# Side-chain changes in a minibinder against a Bacillota flavodoxin domain-containing protein

The site on this flavodoxin domain-containing protein from Bacillota posed a mixed chemical problem. Its helices and loops presented aliphatic and aromatic side chains, which are costly to leave in water, alongside lysines and an arginine, which are costly to bury without a partner. A 65-residue helical minibinder with a long acidic stretch had to accommodate both. All structures and binding outcomes described here were computed, not measured.

Target sequence: MSNKIIVYATRYGASKEYALRIAKRKDFAIFPYKEIPKSAHYDEIILVAPIYAGKIFGLKNIIKETNNAEKKKITIITVGVYNPNRDDNNLQIRNLVYNMLEKSMLELKMIHHLYGKLEIEKLSFVHKLLIQTLYRKAKKSSLEQLSENEKDIIKAIEQKRELDYYQLDKILESL

Starting binder sequence: DDELIDKAADLLFSPNPNSLKDLVKAYNKKFGDDFDVEDDDDDDDDDDEDKIEAIMVKIVKKLLK

This is the structural model for those sequences.
């Protein structure tokens, strides 16, 4: 019988919203990634976190917090701008996770992928200007010239996407 | 310019663990600068955020010229 906790790291709120829904539906304890109590008893972490800076945001801290403990299982639910059904992106995430967990006390159980939101109005001025520059450049290109990454970024900006609770509820069946 | 913007997007959105170093290298090569980001094992995710902000500010300053 496993004792599972939900841990989230978030930049704009999407990962927290997903994590809160999981915790409510499964009645799991939930913590921000920097606030896991040392007295907490668990054998599995379900991390909900965005792709940012080429990493799984928050995972480095979790590895450090668990490095002197018994081995634990980890499930990672990534939150990203790119289409979660793209095999190329998902393979890169898998390789990233394996490399980050190497020599850690965390054993990967599963990775899931979800859409997040790109709310431009919540970004710092610097991030907003860079993303707007990228958007203007990409919109001048023909569809054939755009990469899959550029197409996904354009869609994220234009569609004002809602969180994918349908896909989350399917993921819940395996938690 | 296109290279820097593409690498900045890579840093923000892509699961590329070399994205920060690659962006800094491209910036330094283009503008003849020696900006350095140290990769410290004790860094947490907030320390990484500071490094990203620093290079993003440098890039934006060049773009606004």
């Amino acid at each position: 019988m496993s004792n599972k906790i939900i841990v989230y790291a978030t930049r704009y709120g999407a990962s927290k919203e997903y994590a809160l829904r999981i915790a409510k539906r499964k009645d799991f304890a939930i913590f921000p990634y920097k606030e896991i109590p040392k007295s907490a008893h668990y054998d599995e972490i379900i991390l909900v976190a965005p792709i940012y800076a080429g990493k799984i945001f928050g995972l480095k801290n979790i590895i450090k917090e668990t490095n002197n403990a018994e081995k634990k299982k980890i499930t990672i639910i990534t939150v990203g701008v790119y289409n979660p059904n793209r095999d190329d992106n998902n393979l890169q995430i898998r390789n990233l996770v394996y490399n980050m967990l190497e020599k850690s006390m965390l054993e990967l159980k599963m990775i899931h992928h979800l859409y997040g939101k790109l709310e431009i109005e919540k970004l710092s001025f610097v991030h907003k200007l860079l993303i707007q520059t990228l958007y203007r450049k990409a919109k001048k290109s023909s569809l054939e010239q755009l990469s899959e990454n550029e197409k996904d970024i354009i869609k994220a900006i234009e569609q004002k996407r809602e969180l994918d609770y349908y896909q989350l509820d399917k993921i819940l069946e395996s938690l | 310019d296109d290279e820097l913007i593409d690498k900045a997007a890579d840093l923000l959105f892509s699961p590329n663990p070399n994205s920060l170093k690659d962006l800094v290298k491209a910036y330094n090569k283009k503008f003849g600068d020696d900006f350095d980001v140290e990769d410290d094992d004790d860094d947490d995710d907030d320390d990484d955020e500071d490094k990203i902000e620093a290079i993003m500010v440098k890039i934006v300053k060049k773009l606004l010229k």

Each variant was compared with the parent sequence, meaning the best design up to that point. All mutations were in the binder, and target residues are labelled as such.

## 1. Glu53 to Val

Glu53, in the third helix, only grazed target Val126 and His127. The variant was predicted to come out level with the parent sequence, which was retained. Valine stayed at the margin of target His127, suggesting that neither side chain contributed much here.

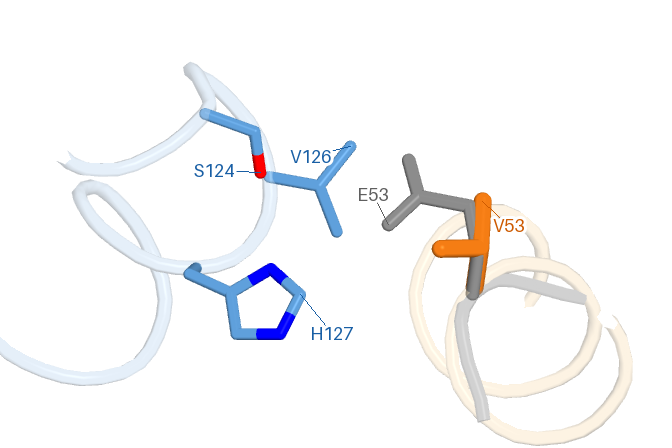
Glu53 to Val near target Ser124, Val126 and His127, with the old side chain in gray, the new one in orange and target residues in blue. Each close-up shows one of several predicted models, with close polar atoms joined by dashes; a bond that most other predictions lack is treated as absent in the text.

## 2. Asn16 to Arg, Asp40 to Glu, Glu49 to Lys and Glu53 to Arg

Glu49 formed a salt bridge with target Arg11 and lay hydrogen-bonded against target Tyr52, while the other three residues made marginal contacts. Applied to the parent sequence, these mutations were predicted to disfavor binding strongly. No reliable pose emerged. Added positive charge near target Arg11 may have been repulsive, but no single mutation could be blamed.

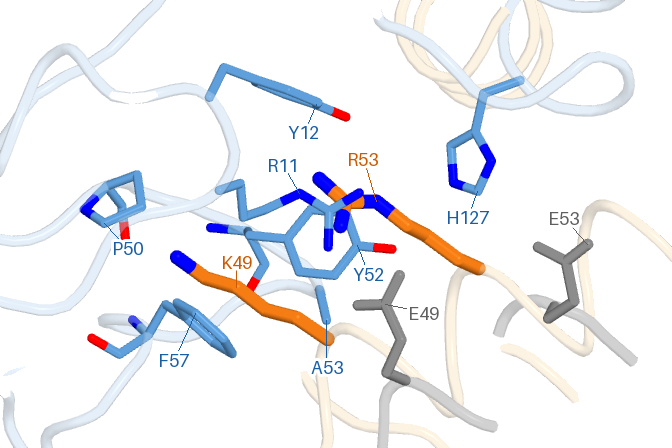
Glu49 to Lys and Glu53 to Arg, laid onto the parent pose near target Arg11, Tyr52 and His127.

## 3. Leu12 to Glu

Leu12, in the first helix, rested against target Tyr52, His127 and Ile131. The modelled result was greatly impaired binding. Glutamate kept only target Tyr52, and neighboring Phe13 lost target Tyr82 and Leu118. A carboxylate was probably too costly to desolvate in this largely nonpolar pocket.

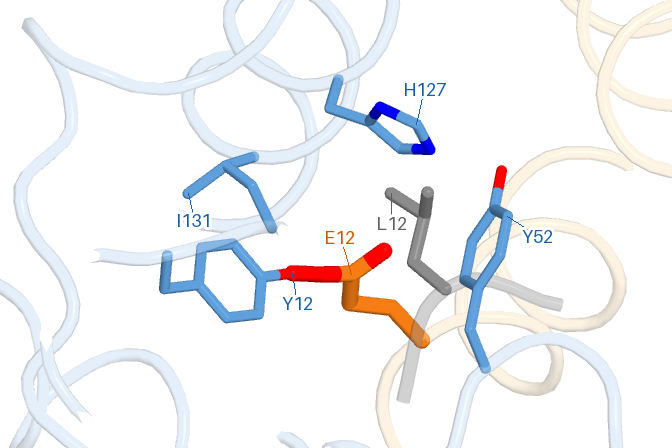
Leu12 to Glu among target Tyr52, His127 and Ile131.

## 4. Leu12 to Lys, Phe13 to Leu, Asp42 to Glu and Asp44 to Glu

Beside Leu12, Phe13 occupied a pocket of target Val81, Tyr82, Leu118, Ile131 and Ile153. Both aspartates lay in a loop near target Lys64. The substitutions sharply reduced predicted affinity, and the binder could not be placed with confidence. A charge at position 12 was again a plausible cause, although the smaller side chain at 13 may have contributed.

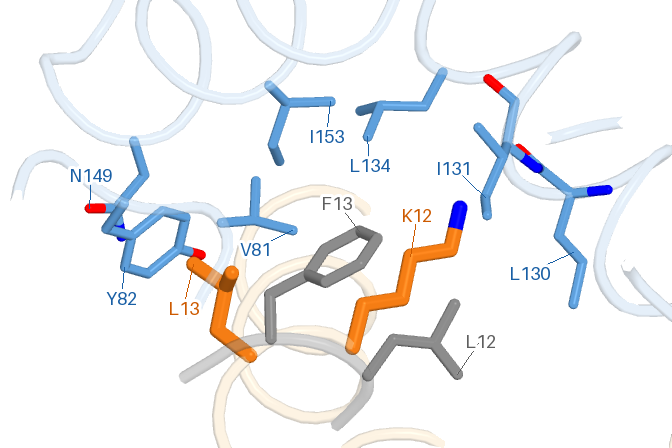
Phe13 to Leu and Leu12 to Lys, laid onto the parent pose near target Val81, Tyr82, Ile131 and Ile153.

## 5. Ala9 to Val

Ala9, in the first helix, touched target Leu134. The variant was predicted to come out ahead and became the parent sequence. Valine reached target Leu130 and Ile131 as well, apparently filling hydrophobic space that a methyl group had left open. Binder Asp10 also gained hydrogen bonds to target Tyr82 and Asn149, while Ser14 lost its bond to that tyrosine.

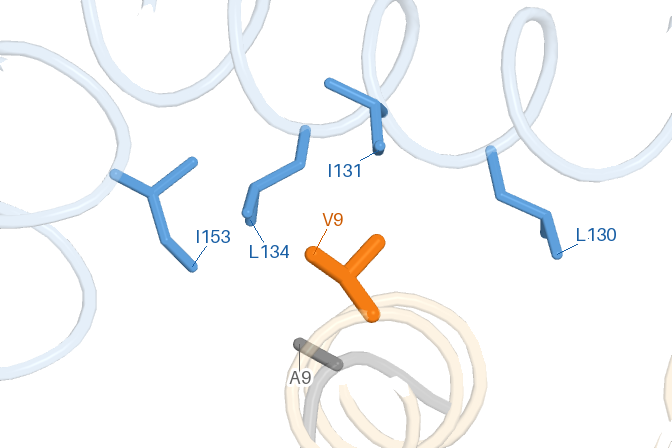
Ala9 to Val beside target Leu130, Ile131 and Leu134.

## 6. Ser19 to Ala and Glu49 to Leu

Ser19, in the second helix, brushed target Ala53 and Gly54, and Glu49 paired with target Arg11. The mutations were computed to be binding-neutral and were not kept. Ala19 made no lasting contact, while Leu49 lay against target Arg11, Tyr52 and Phe57. Nonpolar contact may have compensated for the lost salt bridge.

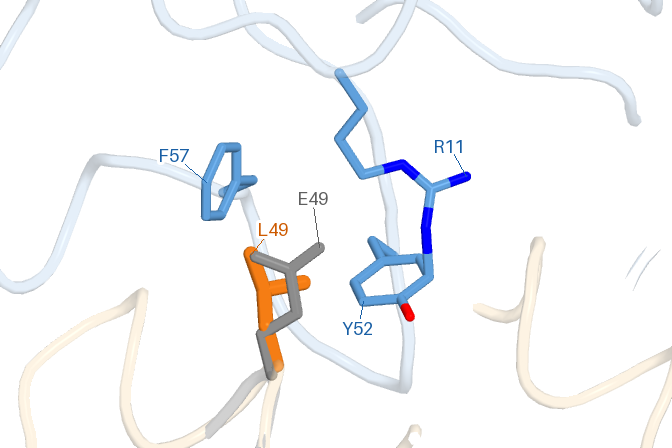
Glu49 to Leu near target Arg11, Tyr52 and Phe57.

## 7. Asn16 to Asp and Asp44 to Ser

Both loop residues were peripheral, Asn16 near target Gly54 and Gln92, and Asp44 near target Lys60, Asn61 and Lys64. Modelled binding was essentially unaltered, so the parent sequence stood. The replacements were equally peripheral. Binder Asp39 took over from Asp48 in pairing with target Lys55, suggesting some redundancy among the acidic residues.

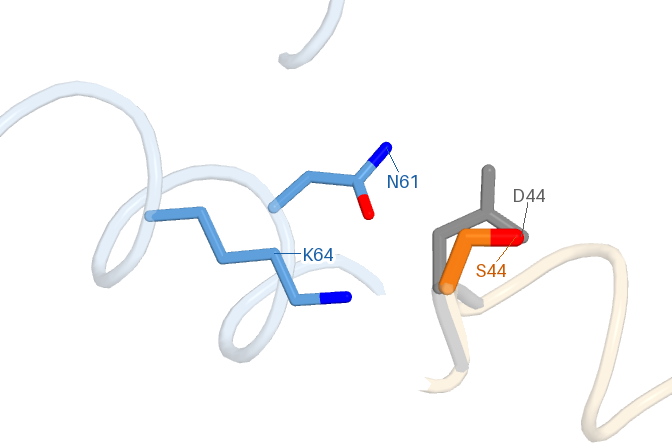
Asp44 to Ser near target Asn61 and Lys64.

## 8. Phe13 to Ser, Ser14 to Gly, Asp45 to Met and Asp46 to Asn

Phe13 filled its hydrophobic pocket, and the Ser14 backbone bonded to target Gly54. In the third helix, Asp45 hydrogen-bonded to the backbone of target Gly58 and Asn61, and Asp46 paired with target Lys34. The substitutions greatly reduced predicted affinity, and the pose shifted.

Gly14 kept the backbone bond, but Ser13 scarcely reached the pocket. Met45 traded its hydrogen bonds for contact with target Tyr52 and Phe57, and Asn46 disengaged. Weakening two separate attachment points probably explained the result, though their shares were unresolved.

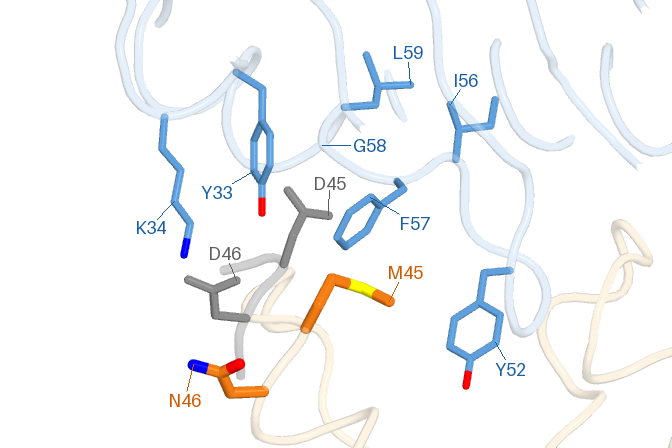
Asp45 to Met and Asp46 to Asn near target Lys34, Tyr52, Phe57 and Gly58.

## 9. Met56 to Arg and Leu64 to Arg

These third-helix residues lay against target Leu130 and Leu129, respectively. The variant was predicted to fall behind the parent sequence. Arg56 hydrogen-bonded to target Tyr52 and His127 but approached the like-charged target Arg11, and Arg64 made no steady contact. The new bonds apparently did not offset the repulsion and the lost leucine contacts.

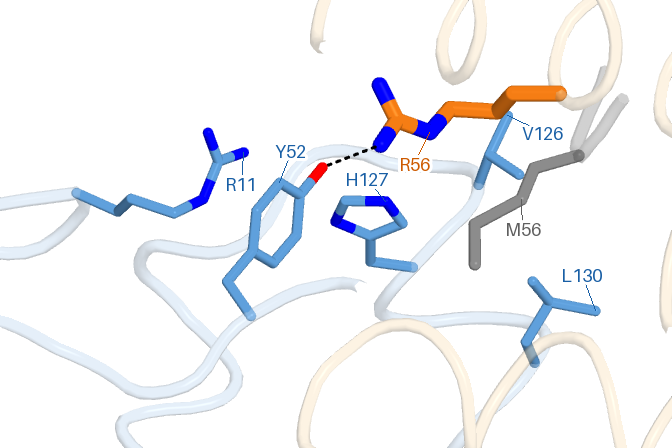
Met56 to Arg among target Arg11, Tyr52, His127 and Leu130.

## 10. Asp43 to Leu

Asp43 hydrogen-bonded to target Lys64 through its backbone. The mutation was predicted to be binding-neutral and was not kept. Leucine preserved that bond and added another to target Lys60, consistent with a position where the main chain mattered more than the side chain.

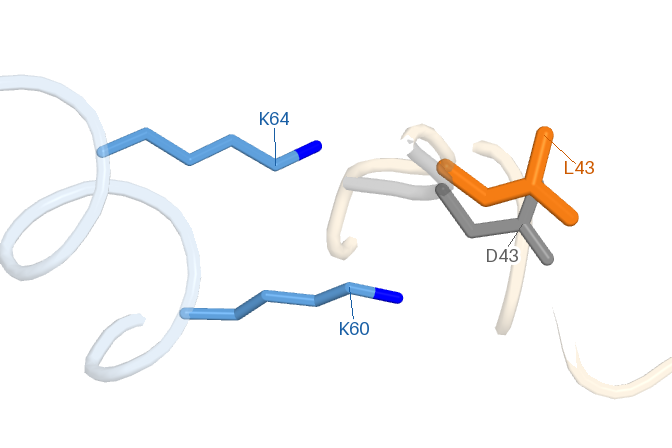
Asp43 to Leu near target Lys60 and Lys64.

## 11. Asn16 to Ser, Asp42 to Asn, Asp43 to Ser and Glu49 to Asp

Asn16 was peripheral, the backbones of Asp42 and Asp43 bonded to target Lys64, and Glu49 paired with target Arg11. Computed binding was about the same, leaving the parent sequence in place. The backbone bonds survived, and the shorter Asp49 still reached target Arg11 while bonding to target Tyr52. The loop evidently tolerated losing some negative charge.

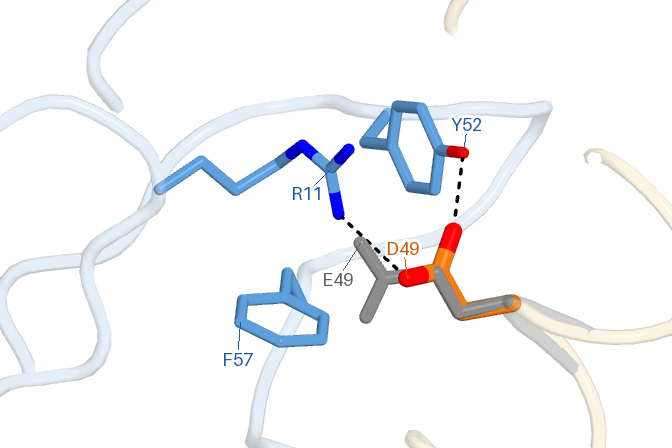
Glu49 to Asp beside target Arg11, Tyr52 and Phe57.

## 12. Leu12 to Gly and Asp46 to Leu

Leu12 contacted target His127 and Ile131, and Asp46 paired with target Lys34. The substitutions reduced predicted affinity. Both replacements made only faint contact, although binder Asp44 took up the salt bridge. That compensation made the emptied position 12 pocket, or glycine's destabilization of the helix, the likelier cause.

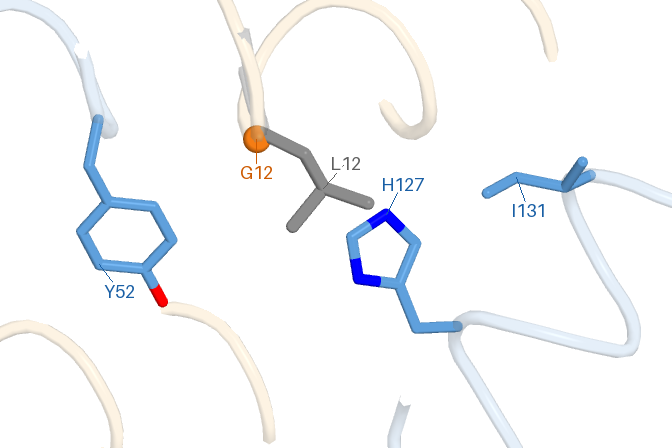
Leu12 to Gly near target Tyr52, His127 and Ile131.

## 13. Asp46 to Glu and Leu64 to Ile

Asp46 paired with target Lys34, and Leu64 touched target Leu129. The variant was predicted to come out level with the parent sequence and was not adopted. Glu46 kept the salt bridge and added hydrogen bonds to target Tyr33 and Asn61, whereas Ile64 drew away from target Leu129. The effects may have cancelled, or both may have been small.

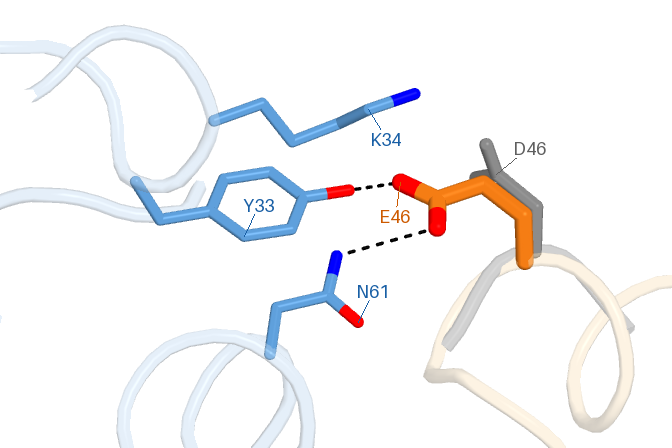
Asp46 to Glu among target Tyr33, Lys34 and Asn61.

## 14. Asp6 to Lys, Ser14 to Ala, Ile52 to Thr and Met56 to Gln

Asp6 sat near the like-charged target Glu150, and the Ser14 backbone bonded to target Gly54. Ile52 touched target Tyr52 and Ala53, and Met56 touched target Leu130. Together the mutations were predicted to favor binding, and all were carried forward.

Lys6 formed a salt bridge with target Glu150, and Ala14 settled against target Tyr82. Thr52 retained target Tyr52, while Gln56 retained target Leu130 and bonded to target His127. Turning repulsion into attraction at position 6 was a plausible explanation, but it was not tested alone.

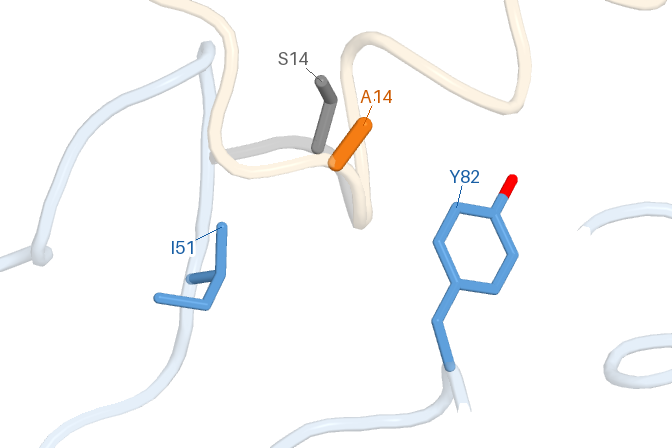
Ser14 to Ala near target Ile51 and Tyr82.

## 15. Asp2 to Ser, Ile5 to Tyr, Leu11 to Ile and Ser19 to Arg

Asp2 paired with target Lys137, Ile5 lay against target Thr133 and Leu134, and Leu11 touched target Ala53 with both backbone and side chain. Ser19 had no stable partner. Modelled binding was severely impaired, with no dependable pose. Crowding by tyrosine or loss of the salt bridge could have dislodged the first helix, but the cause remained uncertain.

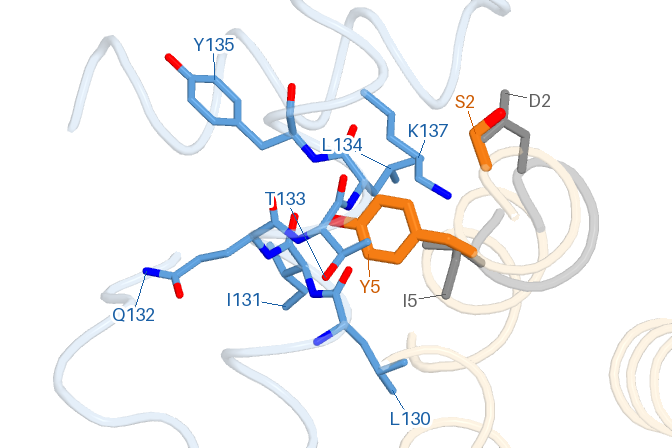
Ile5 to Tyr and Asp2 to Ser, laid onto the parent pose near target Thr133, Leu134 and Lys137.

## 16. Ala14 to Lys and Val60 to Tyr

Ala14 touched target Tyr82, and Val60, in the third helix, nestled among target Val126, Leu129 and Leu130. The substitutions lowered predicted affinity. Lys14 kept the tyrosine contact, while Tyr60 lay on target Phe125 and Leu129, having left Val126 and Leu130. The ring may have been too large for the valine's niche, although binder Asp10 also lost its bond to target Asn149.

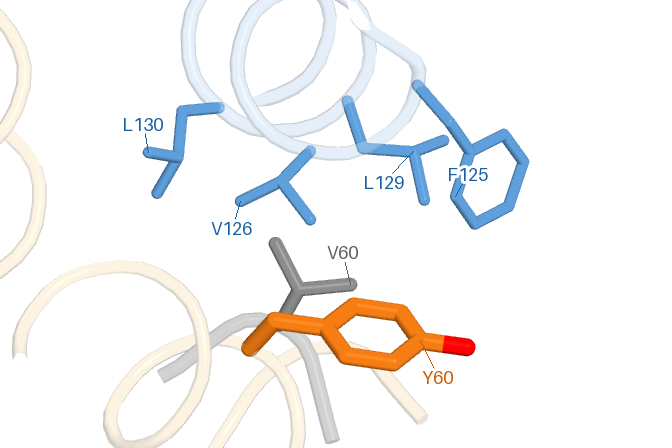
Val60 to Tyr near target Phe125, Val126, Leu129 and Leu130.

## 17. Ala14 to Glu and Gln56 to Leu

Ala14 rested on target Tyr82, and Gln56 contacted target Leu130 and bonded to target His127. The variant was predicted to come out ahead and became the parent sequence. Glu14 kept the tyrosine contact and added a hydrogen bond to target Asn149, while the backbones of binder Leu11 and Asn16 bonded to target Gly54. Leu56 gave up the histidine bond but offered target Leu130 a nonpolar partner. Either mutation could have supplied the gain.

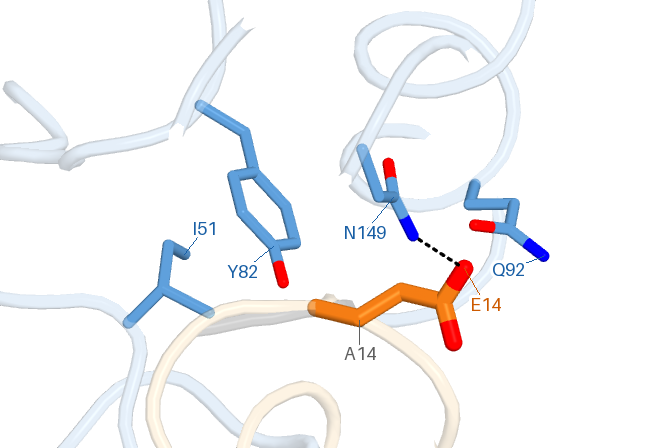
Ala14 to Glu among target Tyr82, Gln92 and Asn149.

## 18. Ala8 to Trp, Asp45 to Val, Asp46 to Tyr and Thr52 to Asp

Ala8 touched target Leu130, and Asp45 bonded to the backbone of target Gly58, Lys60 and Asn61. Asp46 paired with target Lys34, and Thr52 lay against target Tyr52 and Ala53. The mutations were predicted to disfavor binding strongly.

Trp8 bonded to target His127 and Asp52 paired with target Lys55, but Val45 and Tyr46 hardly engaged the target. Binder Leu12 also lost target Ile131. Removal of the Asp45 hydrogen bonds and crowding by tryptophan were both plausible causes.

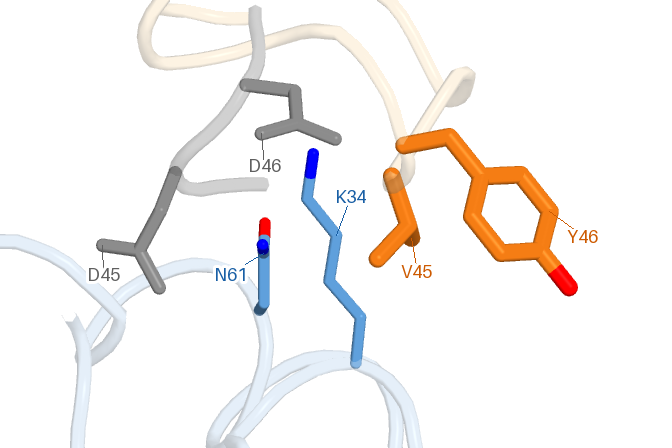
Asp45 to Val and Asp46 to Tyr near target Lys34 and Asn61, with the parent binder laid onto the new pose.

## Final design and requirements of the site

Variant 17 was the best overall, with a confidently modelled interface and far better predicted binding than the starting design. It carried Asp6 to Lys, Ala9 to Val, Ser14 to Glu, Ile52 to Thr and Met56 to Leu.

Final binder sequence: DDELIKKAVDLLFEPNPNSLKDLVKAYNKKFGDDFDVEDDDDDDDDDDEDKTEAILVKIVKKLLK

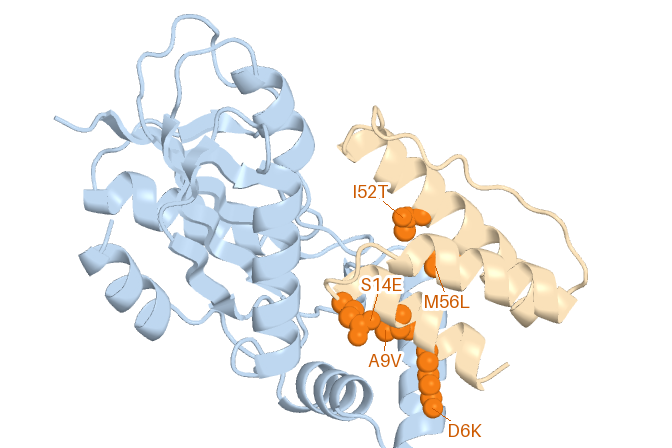
The final complex, with the target in pale blue, the binder in pale orange and side chains differing from the start as orange spheres.

The predictions favored a hydrophobic face on the first helix: Val9 against target Leu130, Ile131 and Leu134, Leu12 against target Tyr52, His127 and Ile131, and Phe13 in the pocket around target Val81, Tyr82 and Ile153. Leu56, Val60 and Leu64 extended this surface along the target helix bearing Leu129 and Leu130. Only positions 9 and 12 had their importance shown by single mutations.

Around that core, the favored designs matched polar partners, with Lys6 at target Glu150, Glu14 at target Asn149, Asp45 on the target backbone near Gly58, and an acidic residue at 46 facing target Lys34. Positions 16, 42 to 44, 49 and 53 tolerated some substitution.

The clearest thing to avoid was a charge at position 12. On the weaker evidence of combined mutations, the predictions also argued against shrinking Leu12 or Phe13, replacing Asp45 with a nonpolar residue, placing bulky aromatics at 5, 8 or 60, and bringing positive charge near target Arg11.